# Side-chain changes in a nanobody against an oxidoreductase-like domain

The target is an oxidoreductase-like domain-containing protein from Gammaproteobacteria, and the sequence used here may be just one domain of it.

Target sequence: MKPDTVTAMRGLITEVRNTMPFNLPAAALCAGPCRGCPKKLLEYLDQELEDWEQRLDNGEKPSLGDVSKFAKTCRRIHQALAANQLVEPL

Starting nanobody (VHH): EVQLLESGGGEVQPGGSLRLSCAASGFTGRVLVSSWYRQAPGKQREWVSVIKIEGKINYAESVKGRFTISRDNAKNTLYLQMSSLRAEDTAVYYCAKNVPTLIGGREYNIMYWGQGTLVTVKP

Co-folded model of the target and the binder:
Amino acid sequence: MKPDTVTAMRGLITEVRNTMPFNLPAAALCAGPCRGCPKKLLEYLDQELEDWEQRLDNGEKPSLGDVSKFAKTCRRIHQALAANQLVEPL
Amino acid sequence: EVQLLESGGGEVQPGGSLRLSCAASGFTGRVLVSSWYRQAPGKQREWVSVIKIEGKINYAESVKGRFTISRDNAKNTLYLQMSSLRAEDTAVYYCAKNVPTLIGGREYNIMYWGQGTLVTVKP
Repeated sequence: MKPDTVTAMRGLITEVRNTMPFNLPAAALCAGPCRGCPKKLLEYLDQELEDWEQRLDNGEKPSLGDVSKFAKTCRRIHQALAANQLVEPL
Repeated sequence: EVQLLESGGGEVQPGGSLRLSCAASGFTGRVLVSSWYRQAPGKQREWVSVIKIEGKINYAESVKGRFTISRDNAKNTLYLQMSSLRAEDTAVYYCAKNVPTLIGGREYNIMYWGQGTLVTVKP
């Protein structure tokens, strides 16, 4: 089986949308001092998810490096959210 | 089965107080975030207050200083103590809980909602 980067990227998009707390209001995300604000991280991530989905729908094939870099970014954001008790640690 | 049941709503005069409760059952995962929301007739549901698992609390600016969120973990119950009530506080109040839930071997960020309890502040 050859790796399929389109399938890998779509799978990553789906997993991130299912696991990240996009449905919380901003004030719930940033209870207390706002450093590395989860609101800004989730806004950034939401924009990136939409951008990749649109590029995939337009027929773009991501490189293996694109998938790897985005997966790393998602893990870093997940860790920041877990430090704010918004998701479980990985 | 996960269930959230709000109670404590009713009619009250301006300046009055009510305490809302939200009894939770059927959760098998950790409840990371517990919240109160409200929806006035003809308006969008709006966030009121939050308490996170580690105890950090925040409030919508419109209720800060008048409302107090709290919980009793032994009873799995979330509370909203409302005081200095105003006509604009009239709404159906909902509790919500954010719980990581395993479905088919994958973890999902699920927000569960109660059915709501009506608070009416008479003009």

The site brings together separate stretches of the target. One runs from T14 to around G32, through helix and loop, mixing polar N18, T19 and N23 with nonpolar L24, P25, A28 and A31. The other leaves a helix at N84 and continues as a loop through Q85, L86, V87 and E88.

Nothing here has been measured: structures and effects on binding alike are a model's predictions. Numbering is sequential along each chain and follows no antibody scheme. Each variant is compared with its parent, the best design up to that point. The first parent is the starting nanobody, which the model cannot place reliably on the target.

## V50I

V50I, in the binder's CDR2, is predicted to be very helpful. The complex now has a defined pose, with I50 just grazing target L24 and A28. An extra methylene may fill space beside this nonpolar patch, although such light contact hardly explains so large a gain. The variant becomes the parent.

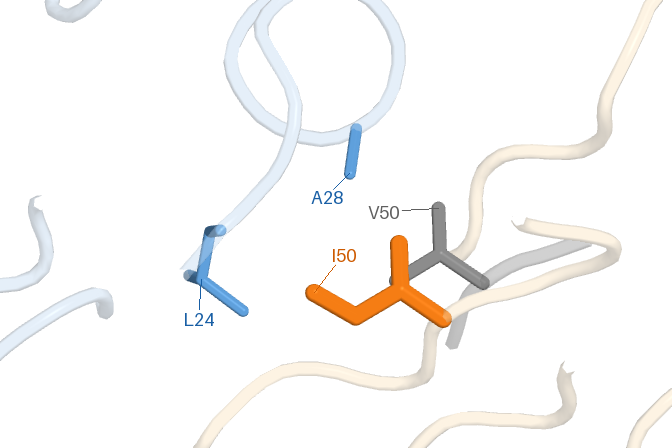
V50I beside target L24 and A28, with the old side chain gray, the new one orange and target residues blue. Only one of the repeated predictions is pictured each time, with dashes for its possible hydrogen bonds; the description keeps to bonds found in a majority of the models.

## M111Q

With M111Q in CDR3, the modelled interface deteriorates. Glutamine rests against target N23 as methionine does, but elsewhere binder I53 loses its main-chain hydrogen bond with target Q85. The more polar side chain may shift how the nanobody sits. M111 stays.

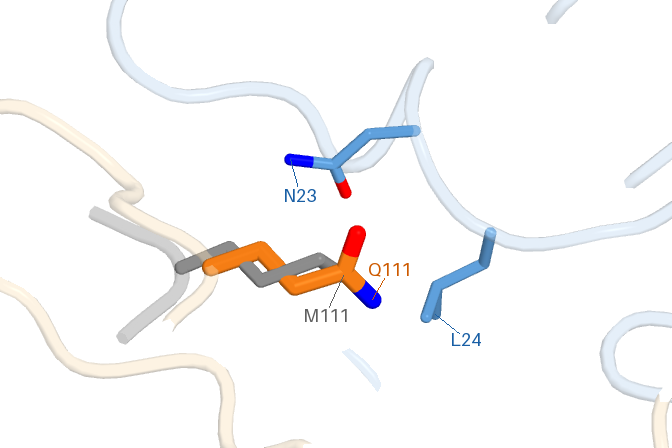
M111Q with target N23 and L24.

## I53S

The CDR2 mutation I53S is predicted to be very harmful. In the parent, I53 pairs its backbone with that of target Q85 and lies against Q85 and V87. With serine, no reliable pose emerges. Serine has the same backbone groups, so the likely loss is the nonpolar bulk that supports the pairing.

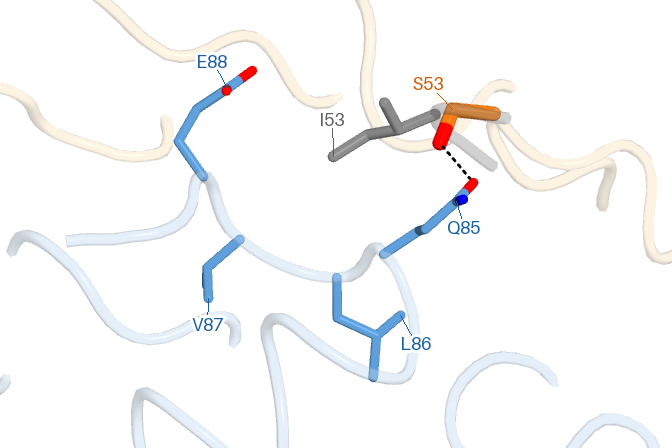
I53S alongside the target loop from Q85 to E88.

## L32K

L32K, in CDR1, makes the modelled interface much worse. The parent's leucine leans on target E88, and although lysine could in principle form a salt bridge there, the variant cannot be docked with confidence. This position may need compact nonpolar packing more than a complementary charge.

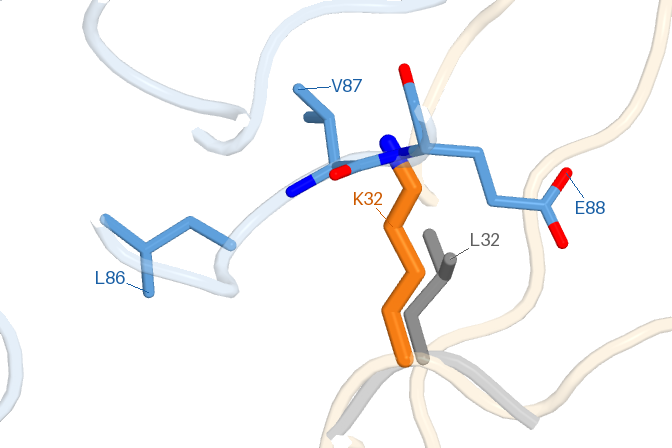
L32K laid onto the parent's pose, with target L86, V87 and E88.

## L32F

An aromatic ring at the same position, L32F, is also predicted to do severe harm. The parent's arrangement, with leucine against target E88, gives way to an uncertain placement. Hydrophobicity alone seems insufficient, perhaps because the rigid ring fits poorly. Leucine is retained.

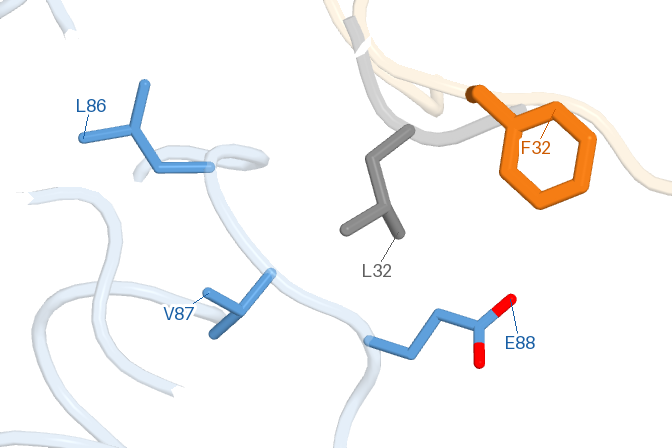
L32F near target L86, V87 and E88.

## K56L

The modelled interface improves with K56L in CDR2. The hydrogen bond from this residue's backbone to target Q85 survives, and leucine adds packing against target P33 and Q85. A proline ring and the methylenes of glutamine plausibly suit leucine better than they suit a flexible, charged lysine. The new parent carries V50I and K56L.

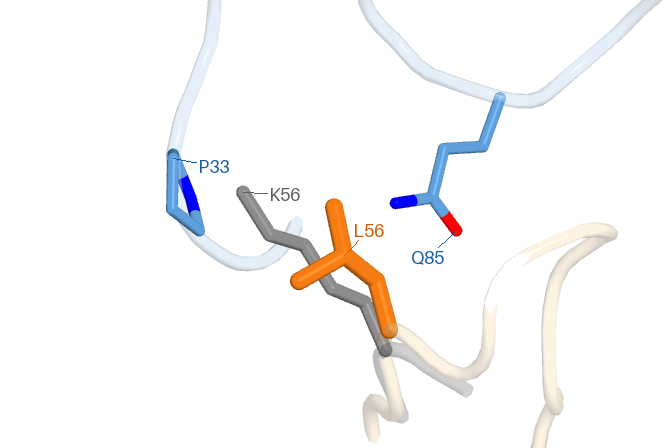
K56L with target P33 and Q85.

## L32K with L56 present

On this parent, L32K is again predicted to be very harmful. Leucine still contacts target E88 before the mutation, and the pose becomes unreliable after it. The poor fit of lysine therefore appears to hold with either residue at binder position 56.

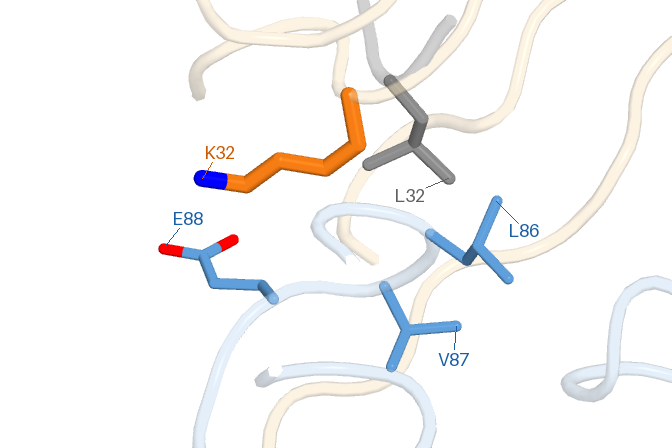
L32K beside target L86, V87 and E88.

## N109T

N109T, in CDR3, is predicted to be harmful. Asparagine pairs main chains with target N18, sits against T19 and hydrogen-bonds through its backbone to N23. Threonine preserves the N18 and T19 contacts and adds a bond to the T19 backbone, but the N23 link disappears. Its branch close to the main chain may alter the loop's geometry, and the new bond apparently does not compensate.

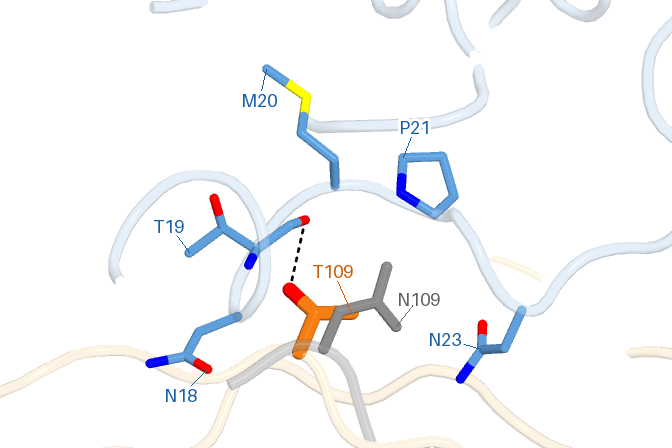
N109T with target N18 through P21 and N23.

## K52E

Reversing a CDR2 charge with K52E causes the modelled interface to deteriorate sharply. The parent's lysine spans both stretches of the site, donating a hydrogen bond to the backbone of target A31 while lying along Q85 and L86. The glutamate variant has no dependable pose, plausibly because a carboxylate cannot donate that bond and is unfavorable near backbone carbonyls.

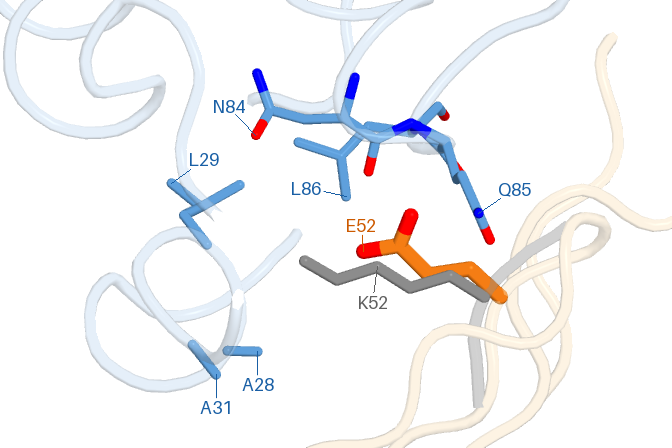
K52E laid onto the parent's pose, with target residues including A31, N84, Q85 and L86.

## E107T

The prediction for E107T, in CDR3, is very harmful. Glutamate only brushes target N18 and T19, and threonine keeps a faint contact with T19. These contacts do not explain a loss of this size. An effect on loop conformation is possible, and E107 stays.

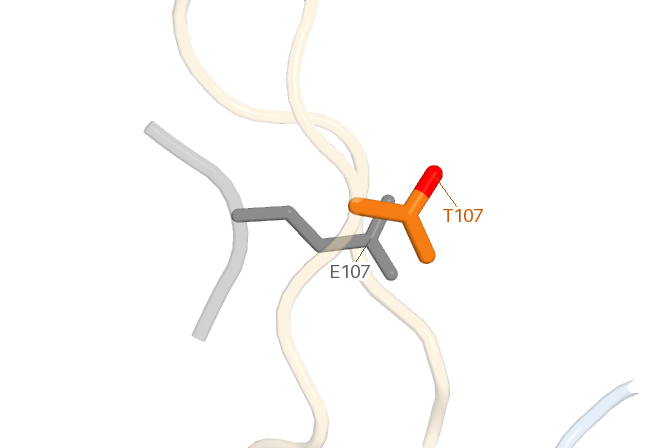
E107T, with no target residue near enough to be drawn.

## N109Q

Lengthening the amide side chain with N109Q greatly worsens the modelled interface. The main-chain pairing with target N18 persists and a bond to the T19 backbone appears, but both the packing against T19 and the link to N23 are lost. Together with the threonine result, this suggests that asparagine's size and shape help seat this part of CDR3.

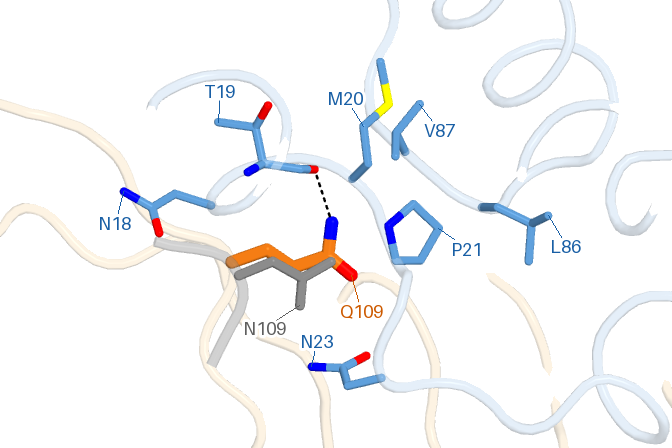
N109Q among target residues including N18, T19, N23, L86 and V87.

## I53T

I53T is predicted to be harmful. Threonine maintains the backbone pairing and packing with target Q85, and adds a hydrogen bond to that residue's backbone, but it no longer reaches V87. Elsewhere, binder R30 gains contact with target E88. The nonpolar contact with V87 seems worth more than these additions, so isoleucine remains.

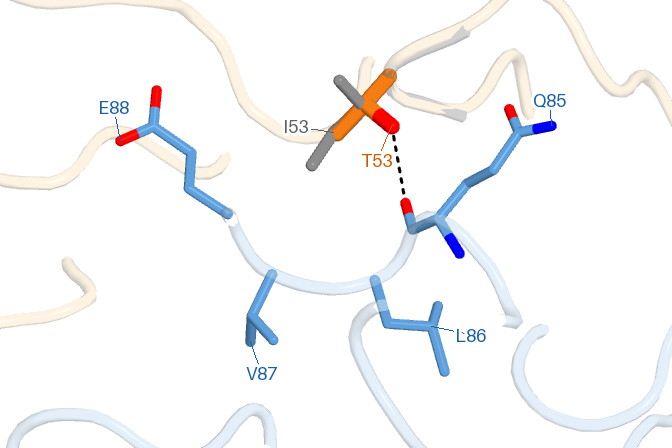
I53T against target Q85, L86, V87 and E88.

## K52L

The modelled interface deteriorates with K52L. Leucine reproduces lysine's packing against target Q85 and L86 but cannot hydrogen-bond to the A31 backbone, and binder L56 also loses its packing against Q85. The penalty is milder than for glutamate, suggesting that lysine's hydrocarbon stem and its amino tip both contribute.

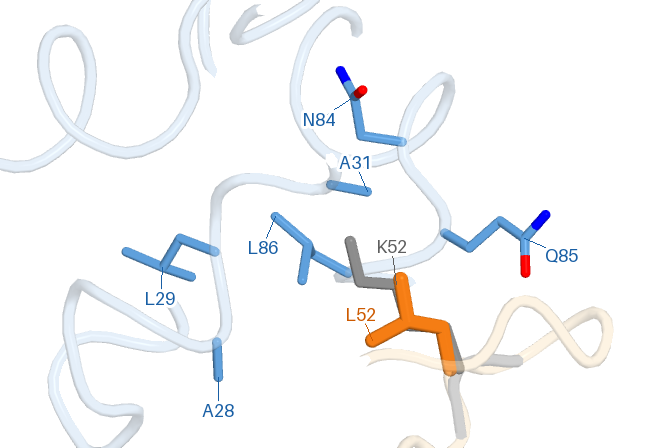
K52L with target A28, L29, A31 and N84 through L86.

## L56I

Swapping leucine for its isomer, L56I, is predicted to be highly harmful. L56 lies against target P33 and Q85, with its backbone bonded to Q85, whereas the isoleucine variant finds no convincing placement. Moving the branch to the beta carbon may crowd the CDR2 turn, a problem that neither leucine nor the original lysine would pose.

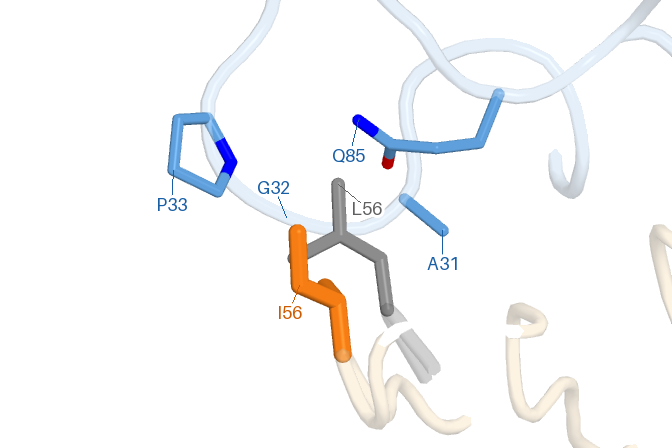
L56I near target A31, G32, P33 and Q85.

## I53S with L56 present

When I53S is made on the current parent, the modelled interface deteriorates severely. This time there is a pose to inspect: serine only skims target Q85, and both the backbone pairing and its contact with V87 are gone. Binder L32 picks up contact with V87 without rescuing the variant. This supports the idea that side-chain bulk at 53 holds the backbones together.

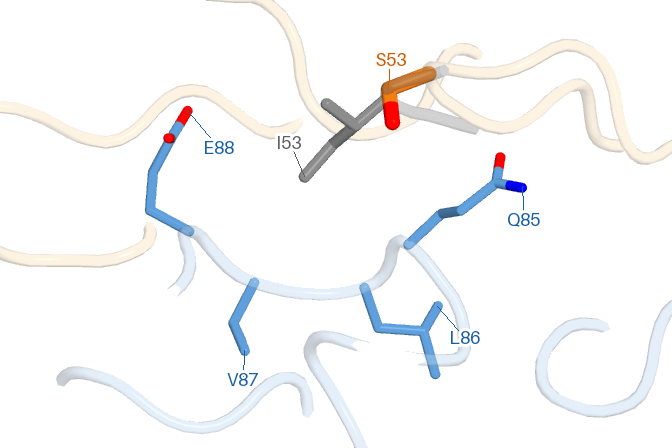
I53S with the target segment Q85 through E88.

## K52W

K52W is predicted to do great harm. In place of lysine's bridge from target A31 to Q85 and L86, there is no trustworthy pose. The indole is probably too broad for this space and poorly shaped to replace lysine's hydrogen bond. K52 is kept.

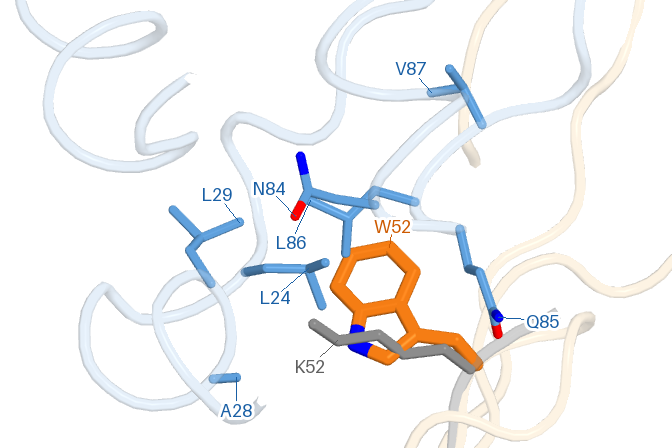
K52W laid onto the parent's pose, with target L24, A28, L29 and N84 through V87.

## P100L

P100L, in CDR3, is predicted to be helpful. Proline makes no consistent contact, while leucine lightly touches target T19 and E88. Other changes occur further away: binder R30 and I53 gain packing against target E88, and binder framework residue W47 trades target P25 for A31. Removing proline's backbone constraint may let the nanobody settle differently, which could matter more than leucine's own contacts. The mutation joins the parent.

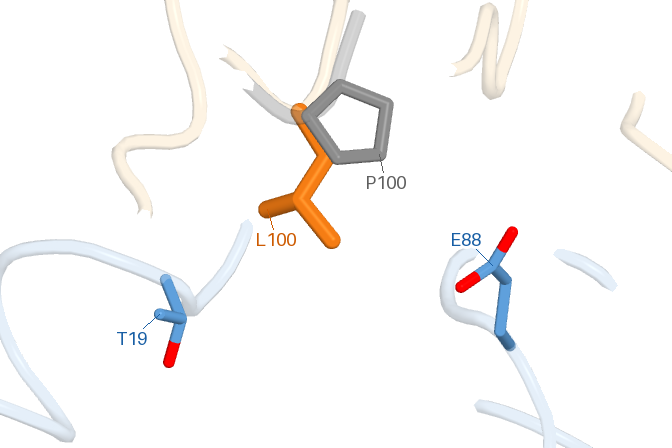
P100L with target T19 and E88.

## I50L

With I50L, the modelled interface deteriorates greatly. Isoleucine makes only glancing contact with target A28 in this parent, yet leucine leaves the pose unresolved. Direct contact explains little here. Since valine also fares poorly, isoleucine's combination of length and beta branching may support the binder's own surface.

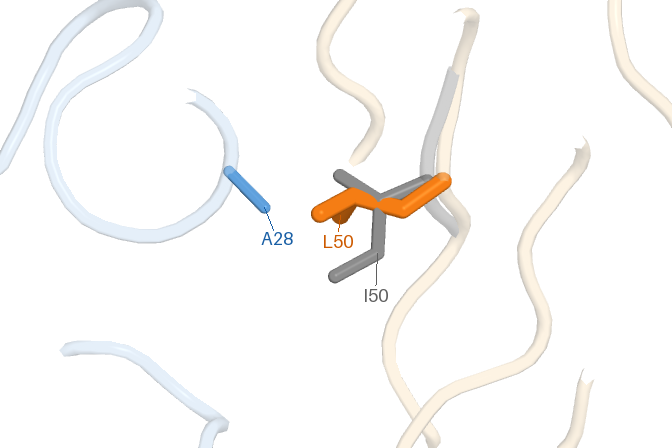
I50L laid onto the parent's pose, beside target A28.

## The design with V50I, K56L and P100L

The best design overall carries V50I, K56L and P100L. Its modelled interface is far better than the start's and is predicted with confidence.

Final sequence: EVQLLESGGGEVQPGGSLRLSCAASGFTGRVLVSSWYRQAPGKQREWVSIIKIEGLINYAESVKGRFTISRDNAKNTLYLQMSSLRAEDTAVYYCAKNVLTLIGGREYNIMYWGQGTLVTVKP

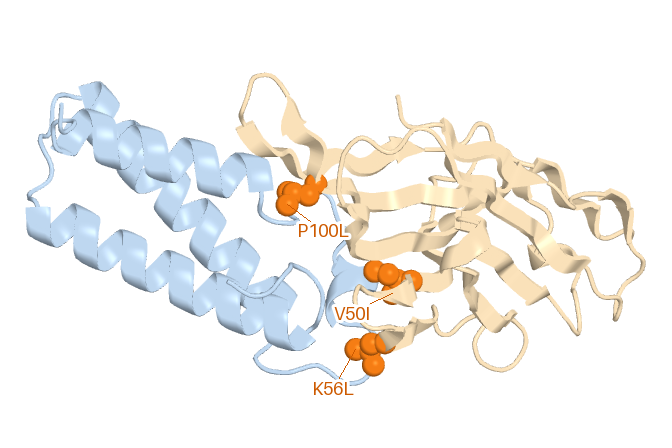
The whole final complex, with the target pale blue, the binder pale orange and side chains that differ from the start as orange spheres.

## What this target wants from a binder

The predictions favor a CDR2 wrapped around target Q85, with hydrogen bonds from the backbone of binder residues 53 to 56. Position 53 does best with isoleucine, which reaches target V87 where smaller polar residues do not. Position 52 favors a long, slender hydrogen-bond donor: lysine lies along target Q85 and L86, and in the final model bonds to the backbone of N84 instead of A31. Leucine is favored at 56, although only its backbone bond persists in that model, and isoleucine at 50.

Along the other stretch, the predictions favor binder N109 against target N18, T19 and N23, and nonpolar M111 against target N23 and L24. Leucine at 100 and glutamate at 107 are also preferred, despite little direct contact. Binder Y37 and W47 cover target P25 and the nearby alanines, while binder R30 forms a salt bridge with target E88, though no variant tests these residues.

The changes to avoid, by these predictions, are lysine or phenylalanine in place of binder L32, acidic or purely hydrophobic side chains at 52, small polar ones at 53, and swaps between leucine and isoleucine at 50 and 56. At 53 and 109, keeping the existing packing and backbone bonds is favored over trading them for a new side-chain hydrogen bond.